# Reshaping a nanobody against CutA

The surface this nanobody covers on the bacterial divalent-cation tolerance protein CutA combines strands bearing aromatic and acidic side chains, parts of helices, and loops, including a serine-tyrosine-glutamate stretch. Every structure and binding effect described here is a computational prediction, not a measurement.

Target sequence: MDAIIQVTTTGDSKEMMEKIGRIIVEQRLASCAQVGGPIKSIYRWKGKIEETEEWVCILKSTKVHYEDIQKKIRELHSYEVPEIVSIEIDRALPDYERWVRDETENHR

Starting nanobody: QVQLQESGGGLVQAGGSLRLSCAASGNTFSDRSMGWYRQAPGKEREFVAAIKSDGSTNYADSVKGRFTISRDNAKNTVYLQMNSLKPEDTAVYYCASIGPAYWGQGTQVTVSS

In silico complex, binder last:
């Protein structure tokens, strides 16, 4: 049984995060996209601490779709090396898990 | 660390063209994604176009087919060719080094009917 996953990406444009989420859901690569922000991103870059404002796109899908999701995000994202990370969802409400699977099954 | 200088803005009639330039100085240009953003009065800044180090490009839907972003790594310069300009393209256009972001001062583009 293929695991359900959460994929997270971030960027400096709310419009871009919304576009990514919309396209991925429309193509049935994810059951939903949740866009939030702004967030404060704090990171070390070339020896200096940088702080920027970003937006987050969170996707619910199944593990079999991860590589297609990553490819689509890279095509749409403006960053050279965007954050694209996945975690497996250990437990979910059974009806929610079924819905996630149903909404991503028709991709084939 | 990166200094960005835009040029090429101005007044143009609808249907016309402009080419914006952004000269980068400081650290390496060639390994960075570069882009253009714009901000019209009373609106939030919006993404226009980006070009990655490998030459791949992304455009906002509102400009796709009319605008072309390009880069010349030998000159540390990124360009935005803007064709078929519309009054709604009127904005201050900003060059940016994307992720982490560095910004230029902006150049005004005004498109009259």
């Amino acid at each position: 049984m293929d695991a359900i996953i959460q994929v997270t990406t971030t960027g400096d444009s709310k419009e871009m995060m919304e576009k990514i989420g919309r396209i991925i859901v429309e193509q049935r690569l994810a059951s939903c996209a949740q866009v939030g922000g702004p967030i404060k991103s704090i990171y070390r870059w070339k020896g200096k601490i940088e702080e920027t404002e970003e937006w987050v796109c969170i996707l619910k899908s199944t593990k079999v779709h991860y590589e297609d999701i990553q490819k689509k995000i890279r095509e749409l994202h403006s960053y050279e090396v965007p954050e694209i990370v996945s975690i497996e969802i250990d437990r979910a409400l059974p009806d929610y898990e079924r819905w996630v699977r149903d909404e991503t099954e028709n991709h084939r | 660390q990166v200094q960005l200088q835009e040029s090429g803005g101005g007044l143009v009639q609808a249907g016309g063209s402009l080419r914006l330039s952004c000269a980068a100085s400081g650290n390496t240009f060639s390994d960075r994604s570069m882009g253009w953003y714009r901000q019209a009065p009373g609106k939030e800044r919006e993404f226009v176009a980006a070009i990655k180090s490998d030459g791949s490009t992304n455009y906002a839907d509102s400009v796709k087919g009319r605008f072309t972003i390009s880069r010349d790594n030998a000159k540390n310069t990124v360009y935005l060719q803007m064709n078929s300009l519309k009054p709604e393209d009127t904005a201050v256009y900003y060059c940016a080094s994307i992720g982490p972001a560095y910004w230029g001062q902006g150049t005004q583009v005004t498109v009259s009917s």

Residues are numbered sequentially along each chain, without an antibody numbering scheme. Changes are always in the binder, and each mutant is compared with the parent, the best design up to that point.

## 1. A50→L + G99→I

A50 in CDR2 rests against target S78, while G99 in CDR3 only grazes target Y79. If we introduce A50→L + G99→I, does predicted binding go down?

Yes, it drops sharply, and no reliable pose emerges. Leucine may crowd S78, though either change could be responsible.

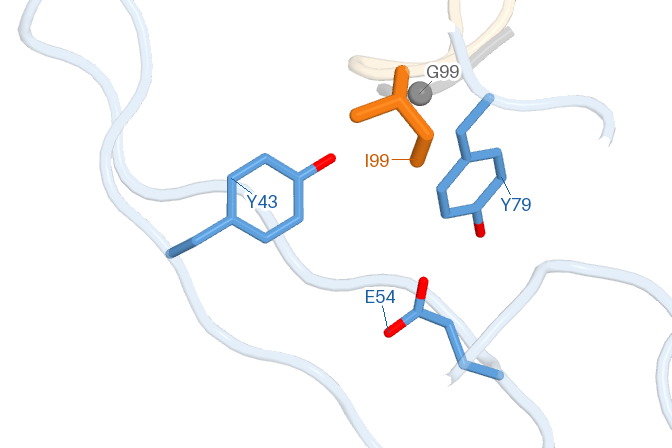
G99→I near target Y43, E54 and Y79, with the old side chain gray, the new one orange and target residues blue. These views use one predicted model apiece and draw its polar contacts as dashes; some don't hold up in repeat predictions, and the text doesn't count them.

## 2. S53→F

S53 in CDR2 hydrogen-bonds to target E80 through both backbone and side chain. Could S53→F give the binder a tighter hold?

No, the predicted hold is far looser, and the binder's placement becomes uncertain. Phenylalanine likely suits a carboxylate poorly, being bulky and lacking serine's hydroxyl.

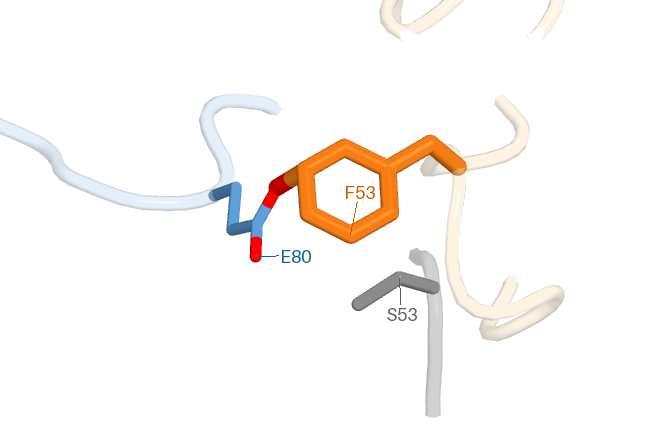
S53→F beside target E80.

## 3. R32→Q + S33→Q

In CDR1, R32 brushes target W45 and E80, and S33 hydrogen-bonds to the backbone of target S78. Suppose someone swaps in R32→Q + S33→Q. Is that an upgrade?

No, it is a large predicted downgrade, without a trustworthy pose. Glutamine can hydrogen-bond but may be too long to replace serine here; losing the arginine could also matter.

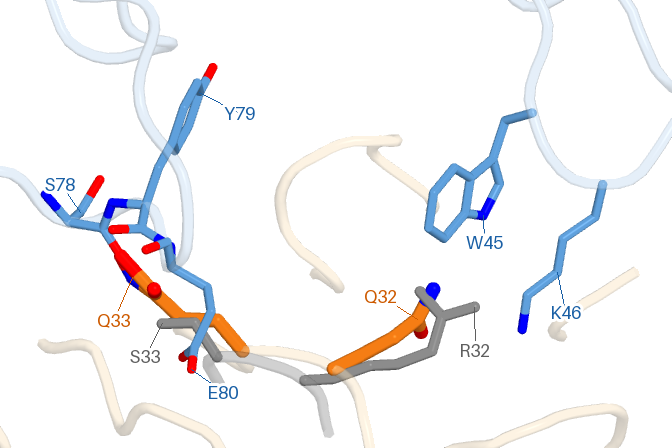
R32→Q + S33→Q with target W45, S78 and E80.

## 4. I98→Y + G99→F

I98 in CDR3 packs against target S78 and Y79, and G99 scarcely reaches Y79. Does I98→Y + G99→F strengthen or weaken the complex?

It weakens it in the prediction, leaving the binding geometry unclear. Two neighboring rings may be more than this spot accommodates.

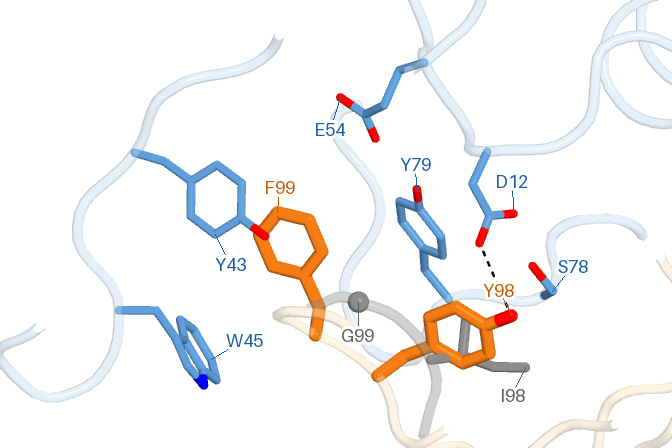
I98→Y + G99→F with target Y43, S78 and Y79.

## 5. K52→R

K52 in CDR2 donates a hydrogen bond to the backbone of target R74. Should we worry that K52→R might wreck binding?

Yes, binding is predicted to worsen, and no dependable pose is found. The charge is preserved, so arginine's broader, flat tip may fit this backbone less well than lysine's compact amine.

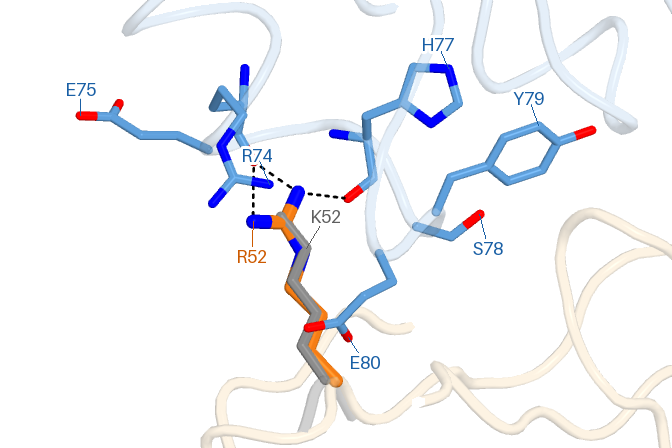
K52→R near target R74, H77 and S78.

## 6. G99→R

G99 has no side chain and makes only glancing contact with target Y79. Assuming the G99→R mutant is built, does it beat the parent?

Most likely, yes, by a wide predicted margin, and it becomes the parent. R99 packs against target Y43 and Y79 and forms a salt bridge with target E54. Arginine seems to fill an unused site, laying its long side chain against the rings while its charge meets the acid.

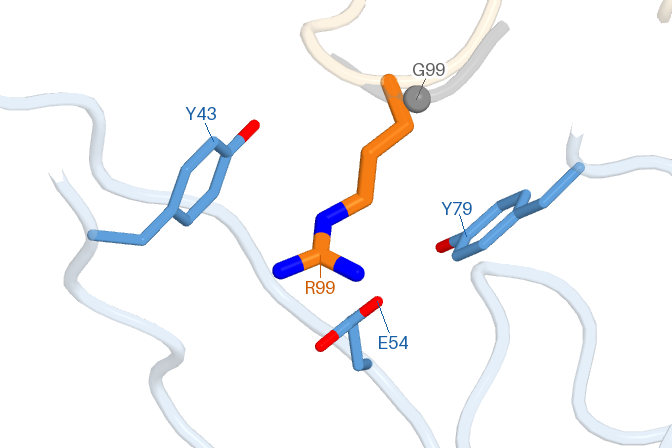
G99→R among target Y43, E54 and Y79.

## 7. S53→P + I98→L

S53 hydrogen-bonds to target E80, and I98 lies against target S78 and Y79. With S53→P + I98→L, does predicted binding go down?

Yes, steeply, and the pose cannot be trusted. Proline has neither a hydroxyl nor a backbone NH to offer E80, which is a plausible cause, although leucine's different branching may contribute.

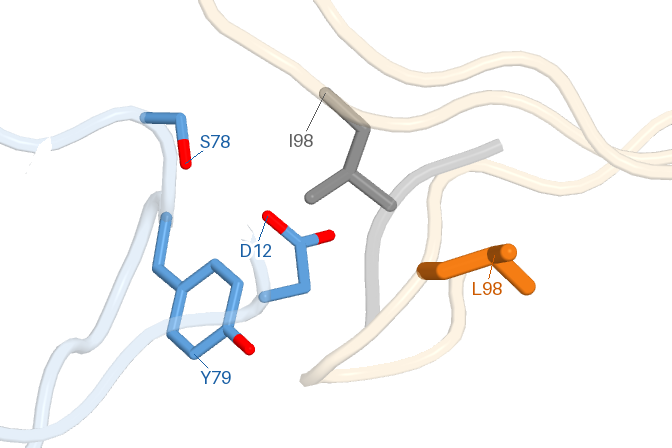
I98→L near target D12, S78 and Y79.

## 8. I98→R + R99→Y

I98 touches target S78 and Y79, while R99 sits against target Y43 and Y79 and pairs with E54. Could I98→R + R99→Y tighten the hold?

No, the modelled hold is much looser. R98 forms a salt bridge with target D12 and a hydrogen bond with Y79. Y99 packs on target W45 and V81, and its backbone hydrogen-bonds to W45. However, the E54 bridge disappears, and binder S33 trades its hydrogen bonds to target E80 for simple packing. These losses apparently outweigh the new contacts.

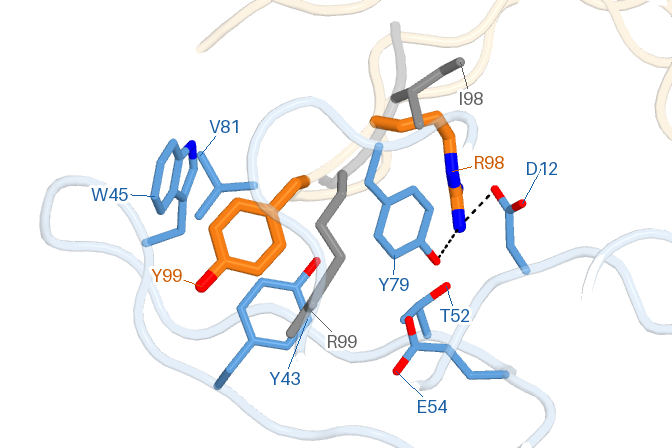
I98→R + R99→Y with target D12, W45, E54 and Y79.

## 9. K52→W + I98→D

In this parent, K52 hydrogen-bonds to the backbone of target R74 and H77. Both it and I98 touch target S78, and I98 also meets Y79. Would swapping in K52→W + I98→D be an upgrade?

No, the prediction is a severe downgrade, with no convincing pose. Tryptophan removes the bonding amine, and aspartate brings negative charge near target D12; either could be costly.

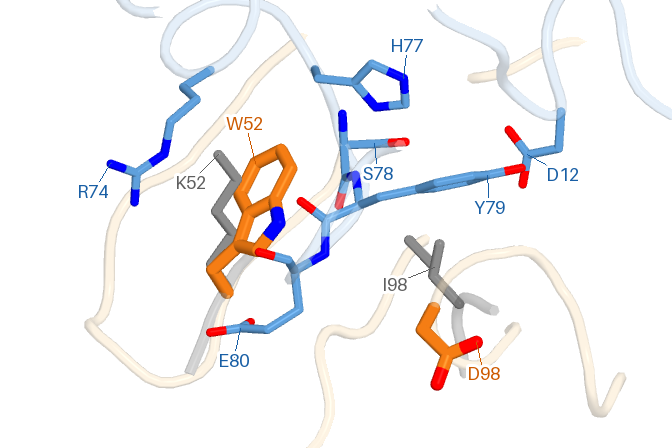
K52→W + I98→D laid onto the parent's pose, with target D12, R74, H77 and Y79.

## 10. S33→F + A50→T

S33 hydrogen-bonds to the backbone of target S78 and E80 and to E80's side chain. A50 nestles against S78. Does S33→F + A50→T strengthen or weaken the complex?

It is predicted to weaken it greatly, and no clear docking results. Both small residues grow, perhaps keeping the binder from approaching this target loop.

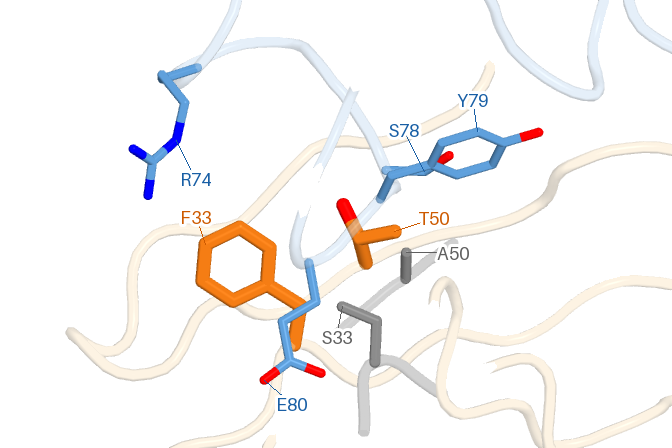
S33→F + A50→T with target S78, Y79 and E80.

## 11. I98→G + P100→Q

I98 contacts target S78 and Y79, and P100 in CDR3 rests on target Y43, W45 and E50. Is there reason to fear that I98→G + P100→Q harms binding?

Yes, predicted binding worsens. G98 makes no lasting contact, and Q100 instead meets target D12, hydrogen-bonding to its backbone. Binder R32 gains a salt bridge with target E50 and R99 bonds to the backbone of target V81, but S33 loses its hydrogen bonds to target E80. CDR3 seems to shift once its hydrophobic contacts and proline's stiffness are gone.

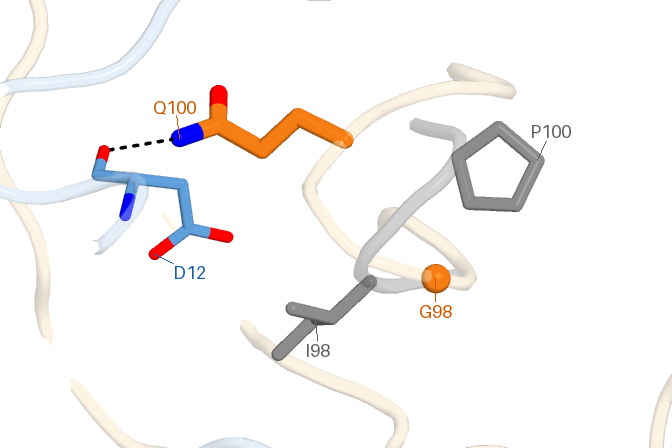
I98→G + P100→Q near target D12, with the parent laid onto the mutant's pose.

## 12. R99→K + A101→P

R99 engages target Y43, Y79 and E54, whereas A101 in CDR3 has no consistent target contact. If built, would R99→K + A101→P beat the parent?

Most likely, yes: predicted binding improves, and both changes carry forward. K99 keeps the tyrosine packing and salt bridge, while P101 adds contact with target T52. Proline may also steady the loop, but its contribution cannot be separated from lysine's.

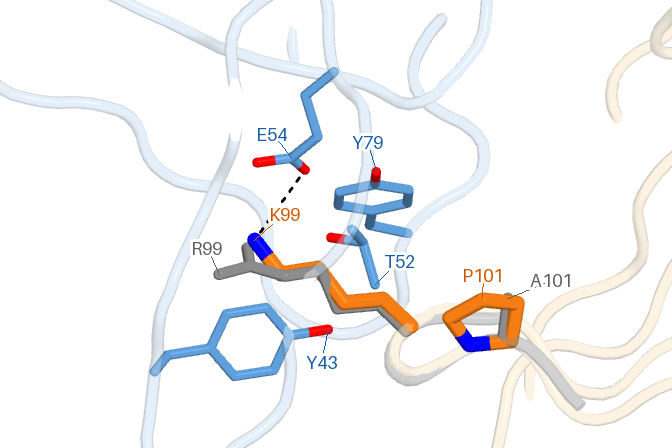
R99→K + A101→P with target Y43, T52, E54 and Y79.

## 13. N58→V + K99→R

N58 in CDR2 hydrogen-bonds to the backbone of target E75 and L76. K99 touches target Y43 and Y79 and bridges to E54. If we introduce N58→V + K99→R, does predicted binding go down?

No, it goes up, making this the parent. V58 packs against target M16 and L76, and R99 packs on E54 while keeping lysine's contacts. Binder S33 gains packing on target E80, and binder F47 loses touch with target S13. Valine plausibly suits its hydrophobic neighbors, though the restored arginine may share the credit.

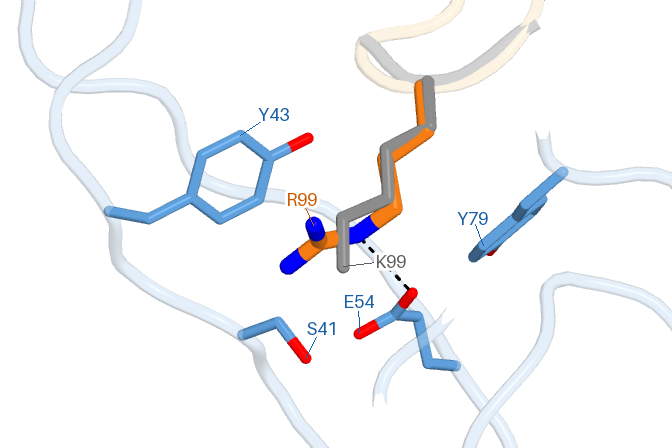
K99→R among target Y43, E54 and Y79.

## 14. T28→Y + S33→F

T28 in CDR1 just skims target K46, while S33 bonds to target S78 and E80. Could T28→Y + S33→F give a tighter hold?

No, a far looser one is predicted, with no credible pose. S33→F has now fared badly with two different partners, which casts suspicion on it without clearing Y28.

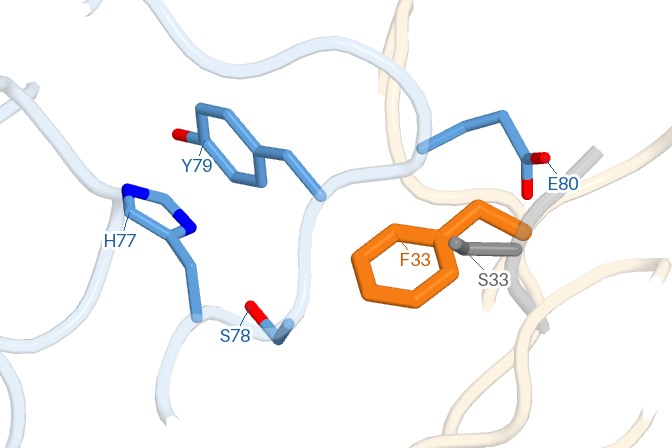
S33→F laid onto the parent's pose, near target S78, Y79 and E80.

## 15. S33→V + Y102→F

S33 holds target S78 and E80 through hydrogen bonds, and Y102 in CDR3 hydrogen-bonds to target E50. Suppose we swap in S33→V + Y102→F. Is binding upgraded?

No, it is a major predicted downgrade. V33 merely packs on E80, and F102 on target W45. Binder K52 gains a bond to the backbone of target Y79, but R99 loses both its packing and salt bridge with target E54. Removing two hydroxyls probably unsettles the wider polar network.

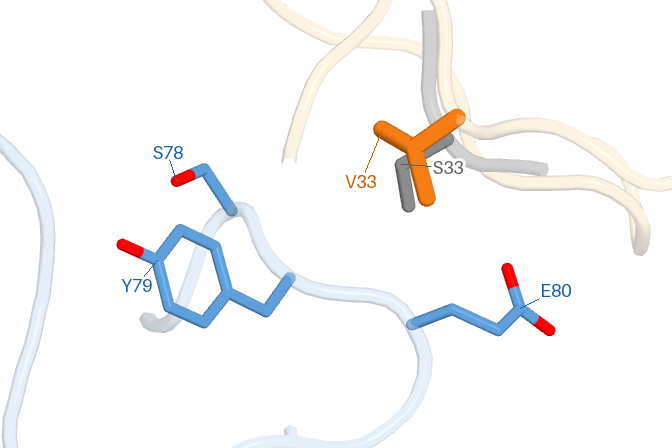
S33→V beside target S78, Y79 and E80.

## 16. I98→H + Y102→R

I98 packs against target Y79, and Y102 bonds to target E50. Does I98→H + Y102→R strengthen or weaken the complex?

It weakens the modelled complex. H98 still meets Y79, and R102 forms a salt bridge with E50, while binder R99 loses its packing on target E54 but keeps that bridge. These contacts do not clearly explain the decline.

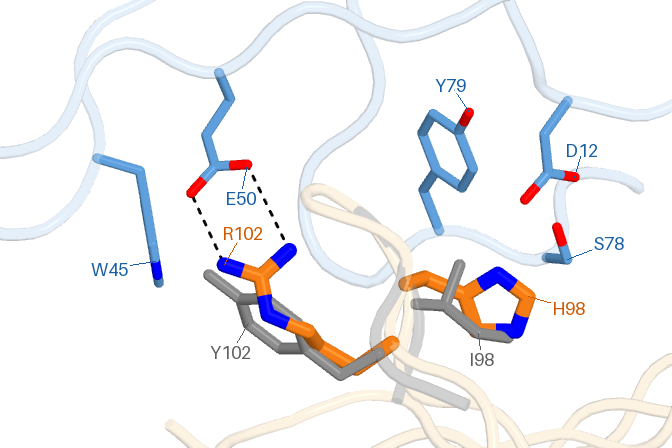
I98→H + Y102→R with target E50 and Y79.

## What the predictions favor

The best design overall is mutant 13, carrying N58→V + G99→R + A101→P. It is predicted to bind far better than the starting nanobody, with a confidently modelled interface.

Final sequence: QVQLQESGGGLVQAGGSLRLSCAASGNTFSDRSMGWYRQAPGKEREFVAAIKSDGSTVYADSVKGRFTISRDNAKNTVYLQMNSLKPEDTAVYYCASIRPPYWGQGTQVTVSS

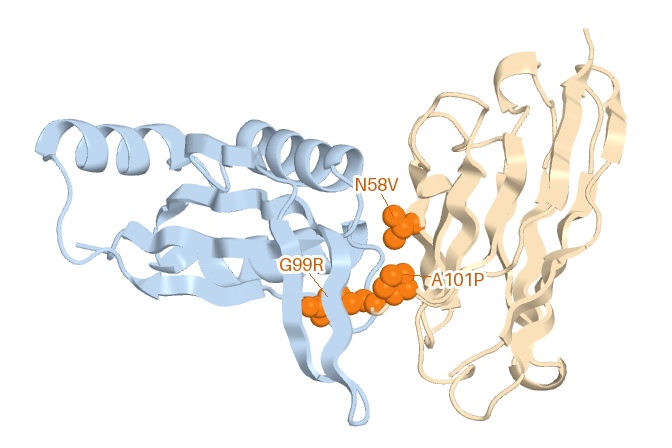
The final complex, with the target pale blue, the binder pale orange and side chains that differ from the start as orange spheres.

The predictions favor a long, positive side chain at binder position 99, lying against target Y43 and Y79 and reaching E54. Arginine there is the only change shown to help on its own, and lysine makes similar contacts. Around it, they favor hydrophobic I98 on target Y79, P100 on target Y43 and W45, and Y102's hydroxyl toward target E50. P101 on target T52 and V58 on target M16 and L76 also appear welcome, though each arrives with another change.

At the target's S78–E80 loop, the favored binder residues are small: serines at 33 and 53 for hydrogen bonding and alanine at 50 for a close fit. Lysine at 52 bonds to the backbone of target R74 and H77. In the framework, Y37 hydrogen-bonds to target D12, F47 packs on target M16 and S78, and D61 pairs with target K19, though no mutant tests these positions.

The predictions argue against adding bulk at binder positions 33, 50, 52 and 53, removing hydroxyls that face target glutamates, or replacing I98, although much of this evidence comes from paired changes. They also discourage trading the bonds to target E54 and E80 for new contacts elsewhere.